User: The target is a recombinase family protein from Actinokineospora.

Target sequence: MATPVVYGYIRTATEDPAGVLEYRAAIEVLCAREGWELGAVFQDVGSPLDAEGRPGFRGLLDAAAMPRTTAVVLVDSTHLSPRPAMQAELAARICRTGAAVTVVHGAVPEPDHRHETHGGPGVQ

Starting nanobody, numbered sequentially along the chain: QVQLVESGGGLVQAEGSLRLSCLVSGDIFDNAVLGWYRQAPGKQREFVARISSVGRTYYADSVRGRFTISKDNSKKTLYLQMGSLQPEDTAVYYCRLLFFNSYWGQGTQVTVSS

Predicted starting complex, target first:
Amino acid sequence: MATPVVYGYIRTATEDPAGVLEYRAAIEVLCAREGWELGAVFQDVGSPLDAEGRPGFRGLLDAAAMPRTTAVVLVDSTHLSPRPAMQAELAARICRTGAAVTVVHGAVPEPDHRHETHGGPGVQ
Amino acid sequence: QVQLVESGGGLVQAEGSLRLSCLVSGDIFDNAVLGWYRQAPGKQREFVARISSVGRTYYADSVRGRFTISKDNSKKTLYLQMGSLQPEDTAVYYCRLLFFNSYWGQGTQVTVSS
Repeated sequence: MATPVVYGYIRTATEDPAGVLEYRAAIEVLCAREGWELGAVFQDVGSPLDAEGRPGFRGLLDAAAMPRTTAVVLVDSTHLSPRPAMQAELAARICRTGAAVTVVHGAVPEPDHRHETHGGPGVQ
Repeated sequence: QVQLVESGGGLVQAEGSLRLSCLVSGDIFDNAVLGWYRQAPGKQREFVARISSVGRTYYADSVRGRFTISKDNSKKTLYLQMGSLQPEDTAVYYCRLLFFNSYWGQGTQVTVSS
């Protein structure tokens, strides 16, 4: 069986080269922890809200549809959109490829831990 | 809120069979990637099987041909049919759901005696 492959996705509202490097590093740490092969990180840098034709996101969807793809990794859900309804819409598109949507930094607390792969503990 | 509850574990003789179930509460079942992991005493937790939201299945080499993962979206239940069980399959089996966060059940013990 081939190693599970995952793809990262980064979106920023403005150009932020240092931030992109930090986001990429965070994605790499999660992948190493899970034993996932990180195939590529797709990017839409300087992408305003609801911009259509996100070339990085389109590439991400093509990669996610490949048979070996296990997951798409985001730093957090705001990389899909700052708006929750749009986050859900874009996540559903990813899910329809068969890939999981996963985050480095989760927003929802877990009651107990057992080799969790998520962004962090709960929020307040 | 999301809860995963495993059942179906127990004691079985070698070459026997068991079927594990994982009931998921919450609306995220259909879109999630679901899987089974296991942890034997003194060992790291290891991947057993996974099923994607579109029904693609993946297996660890150690269980391929003996175990079958499946799911029923209407019942929000993940299954693991385990056949030809051997003592090395003895472990706590955990179901896992991936959708933004990783969600885990509390585990069900499977013990295979010779």

Model: All structures and binding outcomes here are predictions from modelled complexes, not measurements.

User: The first step is R50Y, R96G and F99I. The binder's R50 (CDR2) hydrogen-bonds to target T70, while in CDR3 its R96 forms a salt bridge with target E34 and F99 rests on C95. Does this strengthen or weaken the complex?

Model: It is predicted to weaken it greatly. No reliable binding pose emerges, so the edits' effects can't be separated. The starting design remains the current lead.

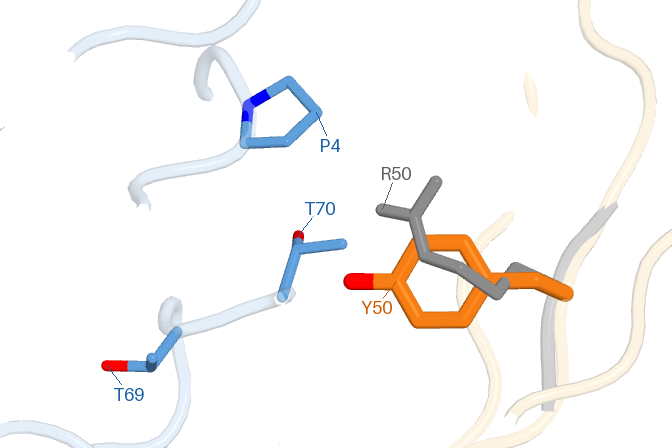
R50Y overlaid on the earlier pose near target P4, T69 and T70, with the old side chain gray, the new one orange and target residues blue. The close-ups each come from a single predicted structure, whose polar contacts are dashed; only those that persist from model to model count as bonds in the text.

User: The binder's V33 (CDR1) touches target A100, S53 (CDR2) hydrogen-bonds to the C95 backbone, and N101 (CDR3) meets G106. Are V33L, S53M and N101M an upgrade?

Model: No, a steep predicted downgrade, with no dependable pose. Methionine lacks serine's hydroxyl, so losing the bond to C95 may contribute.

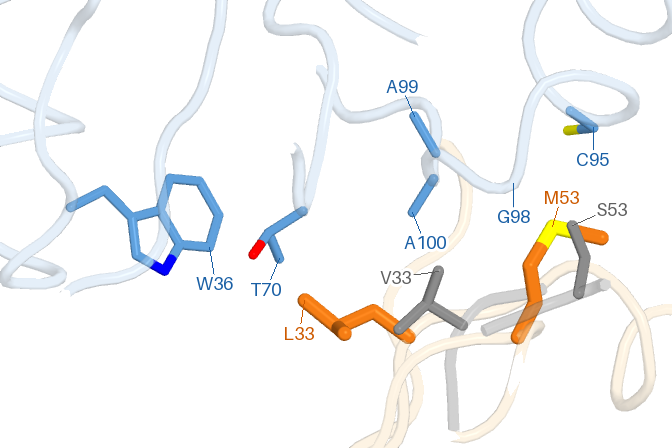
V33L and S53M near target T70, C95 and A100.

User: The binder's S52 (CDR2) lies against target G98, and L98 (CDR3) against A100 and T102. With S52N and L98R, is it stronger or weaker?

Model: Weaker, as modelled. N52 adds a hydrogen bond to the target's G98 backbone, but R98 loses T102. The binder shifts, breaking hydrogen bonds to T70, T97 and M1. A long, charged side chain may suit this strand less than leucine does.

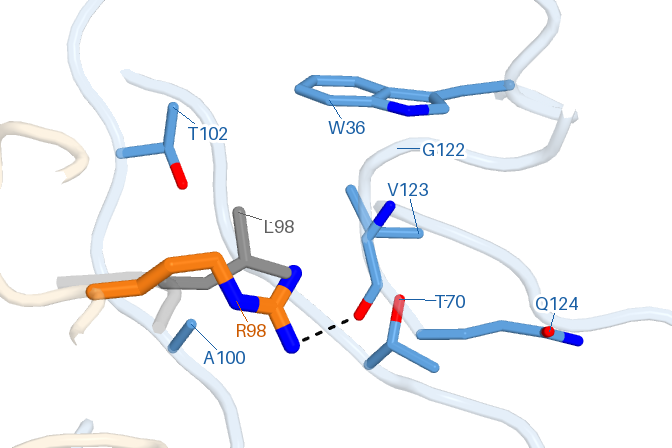
L98R near target W36, A100 and T102.

User: The binder's N31 (CDR1) and F99 both contact target C95. Quick question: do N31L and F99Y improve binding?

Model: Yes, predicted binding goes up, and this becomes the current lead. The pose adjusts, and both new residues still touch C95. Leucine may suit that nonpolar helix surface better, while tyrosine preserves the aromatic ring, but neither edit can take sole credit.

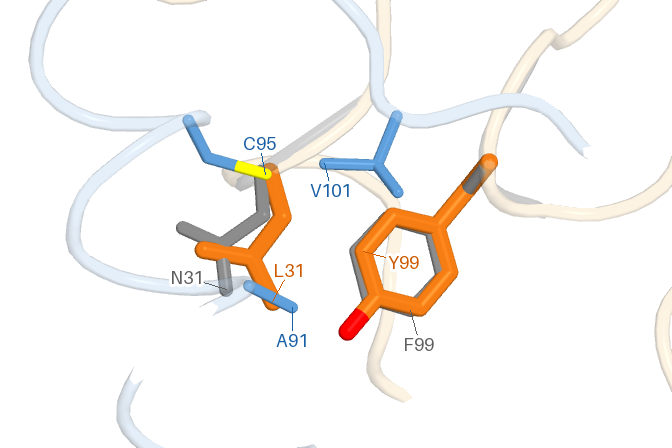
F99Y and N31L near target A91, C95 and V101.

User: Next are R56H, L98E and F100Y. The binder's R56 (CDR2) bonds to target A65's backbone and touches P67, and L98 contacts W36, A100 and T102. Its F100 (CDR3) nestles among S77, L80, A91, V101 and V103, with backbone hydrogen bonds to those valines. Does it bind better?

Model: No, it is predicted to bind far worse. In a shifted pose, H56 has no lasting contact, E98 bonds to target T102 but leaves W36, and Y100 loses L80. The E34 salt bridge also goes. Added polarity on a largely hydrophobic surface is a plausible cause.

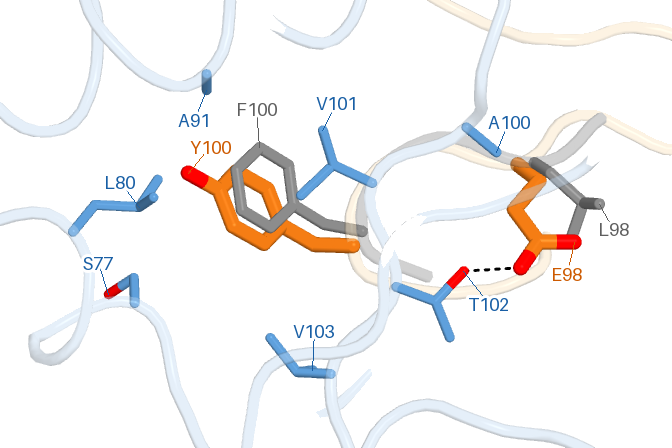
F100Y and L98E near target L80, A100, V101 and T102.

User: The binder's V54 (CDR2) sits on target G98, and F100 occupies the pocket by L80. How would V54A and F100L change the interaction?

Model: They would be expected to weaken it sharply, and no convincing pose is found. Both side chains shrink, which may leave too little surface for packing.

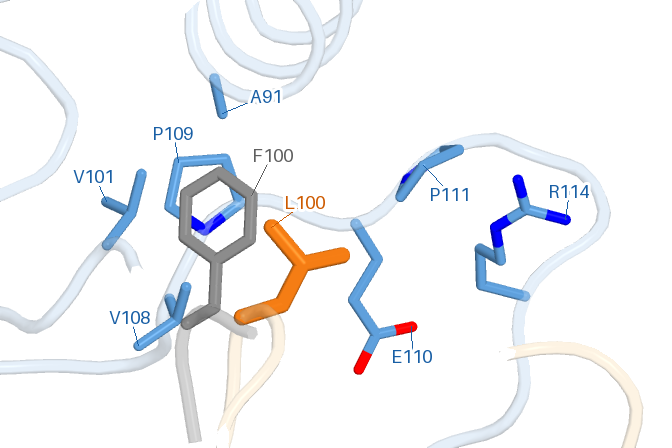
F100L near target A91, V101, V108 and P109.

User: The binder's V33 touches target A100, Y58 (CDR2) now has no stable contact, and N101 only grazes V103, G106 and A107. Do V33F, Y58D and N101G strengthen or weaken the complex?

Model: They weaken it in the prediction. F33 adds target T70 and D58 reaches M1, while G101 makes only glancing contact. The binder moves and its R50 stops packing against T70, perhaps crowded by the rigid new ring.

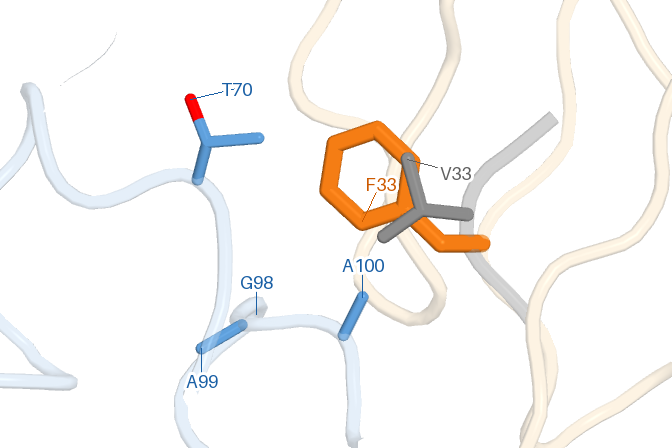
V33F near target T70, G98 and A100.

User: The binder's R50 bonds to target T70, S52 meets G98, and Y103 (CDR3) brushes H115. Are R50I, S52H and Y103H an upgrade over the current lead?

Model: No, a large predicted downgrade, without a trustworthy pose. Isoleucine's side chain can't hydrogen-bond to T70, and histidine may be too bulky against G98.

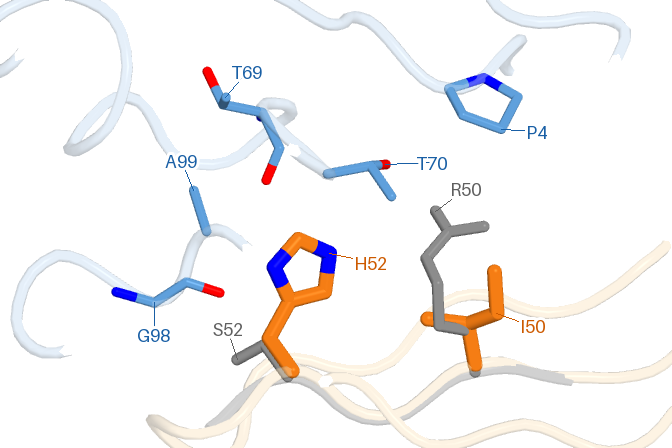
S52H and R50I overlaid on the earlier pose near target T70, G98 and A99.

User: Take V33I, S53E and R96G, where the binder currently contacts target A100, the C95 backbone and E34, respectively. Stronger or weaker?

Model: Much weaker, by prediction, and the complex has no well-defined arrangement. One suspect is E53, since glutamate can't donate a hydrogen bond as serine can.

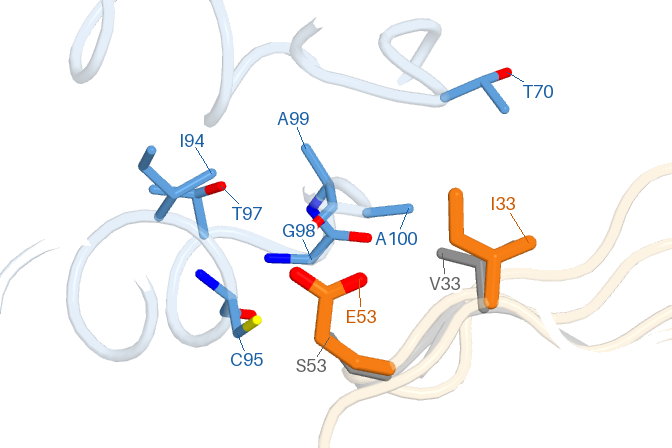
V33I and S53E overlaid on the earlier pose near target C95, G98 and A100.

User: The binder's S52 touches target G98, R96 pairs with E34, and F100 fills the L80 pocket. Do S52A, R96Q and F100Y make it bind better?

Model: No, computed binding is far worse. A52 keeps target G98, but Q96 has no stable partner. Y100 retains its backbone bonds while trading S77, L80 and A91 for V108 and P109, and the binder's CDR1 slides from C95 toward P111. The pocket may not accommodate the extra hydroxyl.

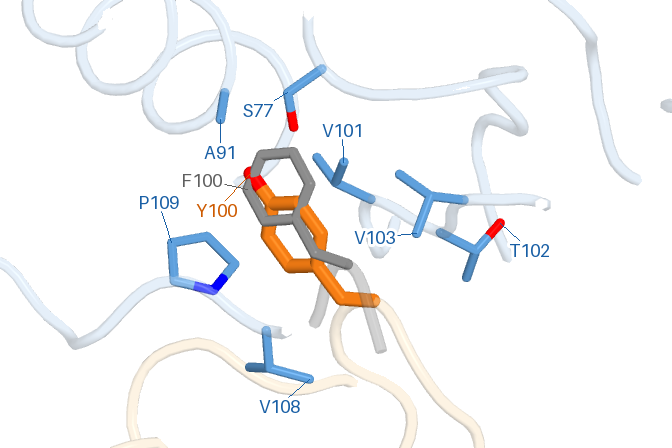
F100Y near target A91, V101, V108 and P109.

User: Does the binder bind better with F100H and Y103N? Its F100 sits in that same pocket, and Y103 just skims target H115.

Model: No, far worse in the model, which finds no credible pose. Since Y103 contributes little contact, the likelier cause is polar histidine in a hydrophobic pocket.

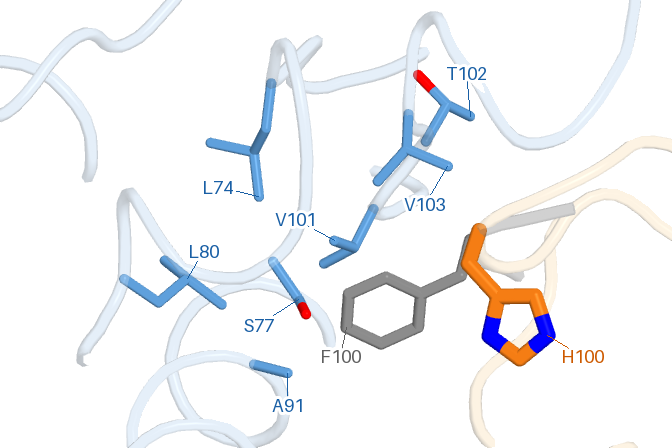
F100H overlaid on the earlier pose near target L80, A91, V101 and V103.

User: How would R50Q and S53E change things? The original binder residues hydrogen-bond to target T70 and the C95 backbone, respectively.

Model: They would be expected to weaken binding greatly. Q50 preserves the T70 bond, but E53 only brushes target C95 and R96. As the pose shifts, the binder's L31 leaves C95, V54 leaves G98 and L98 leaves T102. That suggests the small S53 helps seat the surrounding loops.

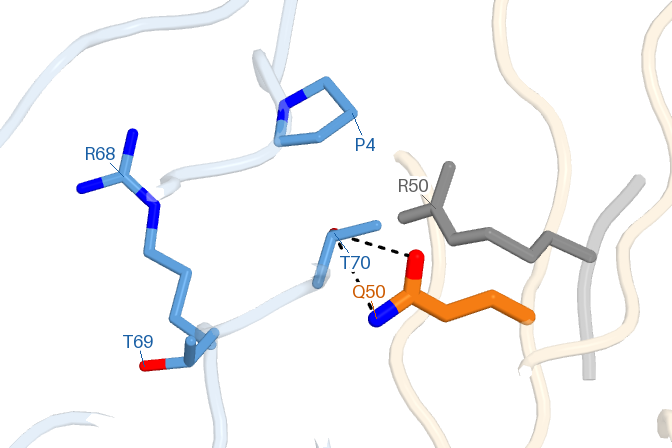
R50Q near target P4, R68, T69 and T70.

User: The binder's V54 rests on target G98, Y58 has no regular partner, and F100 holds the pocket. Do V54G, Y58F and F100L strengthen or weaken the complex?

Model: They are predicted to weaken it severely, with no reliable pose. As with V54A and F100L, trimming both hydrophobic contacts may be responsible.

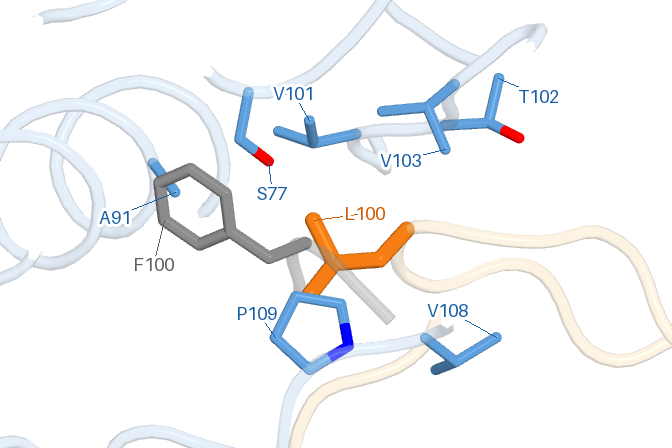
F100L near target S77, A91, V101 and V103.

User: Are V54Q, R96K and S102Y an upgrade? The binder's V54 meets target G98, R96 pairs with E34, and S102 (CDR3) lightly touches A107.

Model: No, a major predicted downgrade. Lysine keeps the positive charge, yet that isn't enough to preserve a clear pose. Polar Q54 or bulky Y102 could be responsible.

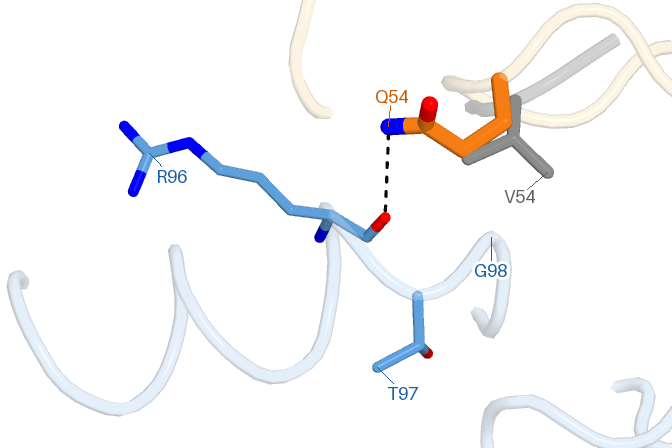
V54Q near target R96, T97 and G98.

User: The binder's V54 touches target G98, and R56 holds the A65 backbone and P67. With V54G and R56F, stronger or weaker?

Model: Far weaker, as predicted, with no settled pose. Glycine removes a packing side chain and phenylalanine can't supply arginine's hydrogen bond, so CDR2 probably loses its grip.

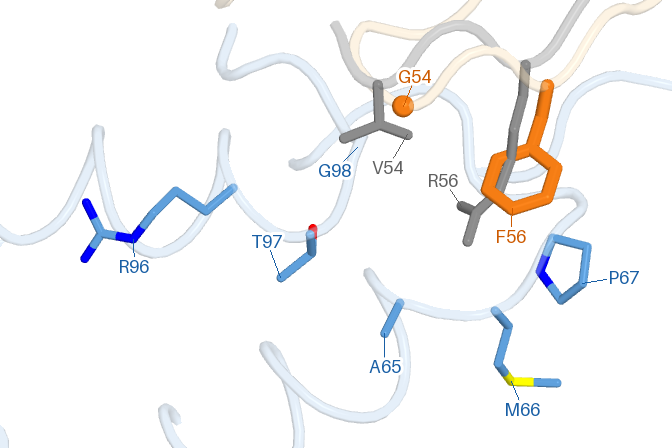
R56F and V54G near target A65, P67 and G98.

User: At those same contacts with target G98, A65 and P67, do V54L and R56L improve binding?

Model: No, modelled binding is much worse, again without a dependable pose. Hydrophobicity alone seems insufficient: leucine lacks both valine's branching next to the backbone and arginine's hydrogen-bond donors.

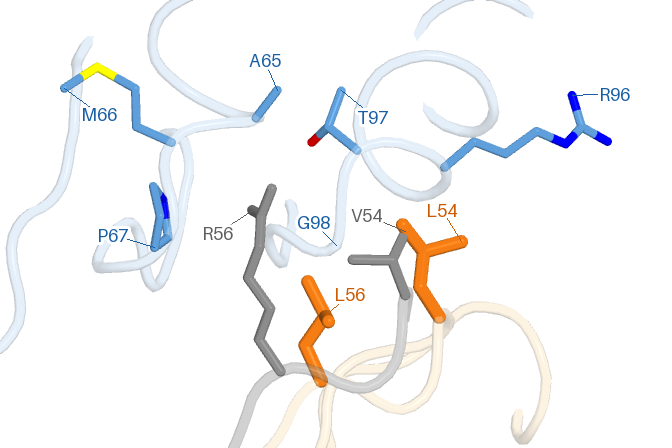
V54L and R56L near target A65, P67 and G98.

User: The binder's I28 (CDR1) and Y58 have no persistent target contact, and V54 lies on target G98. Does it bind better with I28V, V54I and Y58D?

Model: Yes, it is predicted to bind better, and this is now the current lead. In an adjusted pose, I54 covers target T97 as well as G98, D58 touches M1, and V28 stays uninvolved. Isoleucine may help by keeping valine's branching while reaching further. Y58D also appeared in a weaker design, so its contribution is unclear.

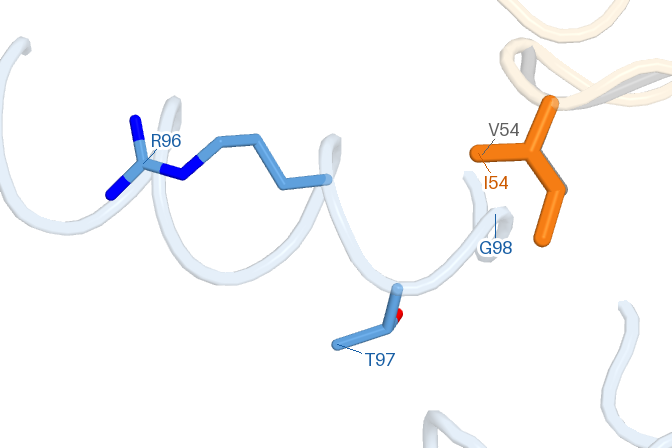
V54I near target R96, T97 and G98.

User: How would V33M, G55D and R96W change the interaction? The binder's V33 contacts target A100, G55 (CDR2) has no steady partner, and R96 pairs with E34.

Model: They would be expected to strengthen it, giving a new current lead. M33 spans target T70 and A100, D55 has no stable contact, and W96 gives up the salt bridge and only grazes P109.

With the pose shifted, the binder's L31 gains A92, Y99 gains A91 and F100 adds a backbone hydrogen bond with T102, though R50 and I54 stop packing on T70 and T97, respectively. Flexible methionine may fit where leucine, isoleucine and phenylalanine fit less well. The contacts don't explain what D55 or W96 adds, but the salt bridge appears dispensable.

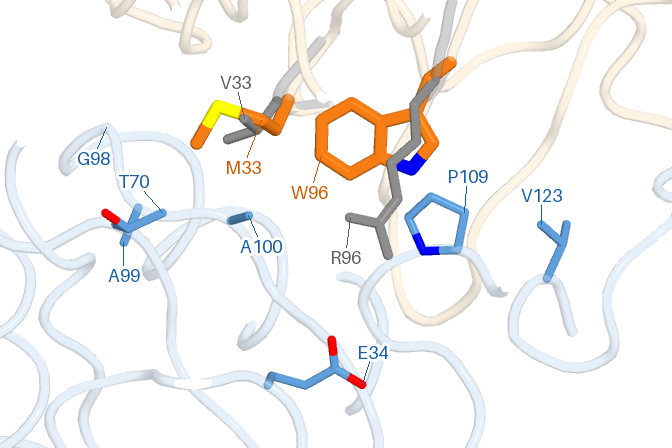
V33M and R96W near target E34, T70, A100 and P109.

User: The binder's Y99 lies on target A91 and C95, F100 fills the L80 pocket, and N101 meets G106. Do Y99A, F100Y and N101S strengthen or weaken the complex?

Model: They weaken it greatly in the prediction, so the current lead stands. A99 leaves the helix and makes a backbone bond with target T102, which S101 only brushes. Y100 keeps its backbone bonds but packs only against V101. The binder shifts, gaining A2 and A65 but losing A92, A100 and G106. Backbone pairing apparently can't make up for lost hydrophobic packing.

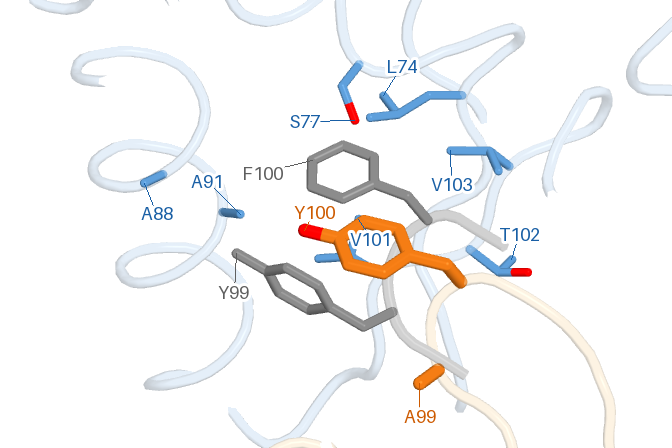
F100Y and Y99A near target S77, A91, V101 and V103.

User: Which design is best overall, and what does this target want?

Model: The best carries I28V, N31L, V33M, V54I, G55D, Y58D, R96W and F99Y, and is predicted to bind far better than the start.

Its sequence: QVQLVESGGGLVQAEGSLRLSCLVSGDVFDLAMLGWYRQAPGKQREFVARISSIDRTDYADSVRGRFTISKDNSKKTLYLQMGSLQPEDTAVYYCWLLYFNSYWGQGTQVTVSS

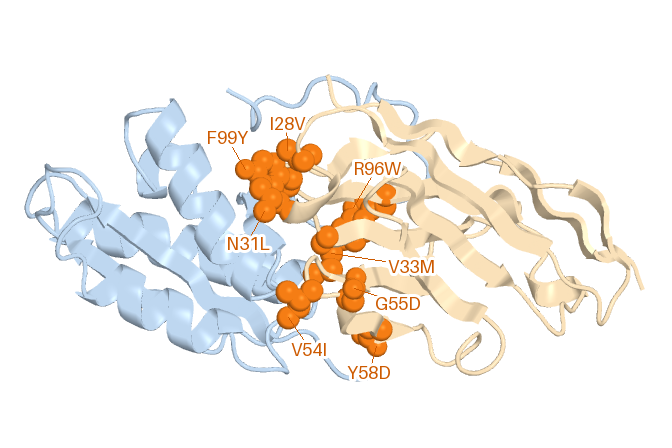
The whole final complex, with the target pale blue, the binder pale orange and side chains that differ from the start as orange spheres.

The predictions favor a hydrophobic CDR3 anchor, with the binder's F100 among target S77, L80, A91, V101 and V103, and its backbone paired with the V101–V103 strand. Around it, they favor binder L98 on target A100 and T102, an aromatic residue at 99 and leucine at 31 against the helix bearing C95, and methionine at 33 across T70 and A100.

In the binder's CDR2, they favor small serines at 52 and 53, the latter bonding to target C95's backbone, isoleucine or valine at 54 against G98, and arginine at 56 bonding to the backbone around P67. Binder position 96 needs no positive charge.

They disfavor polar or smaller replacements for binder F100, charge at 98, long side chains at 53, shrinking 54, and replacing R50 or R56. Since every step combines edits, these preferences remain inferences.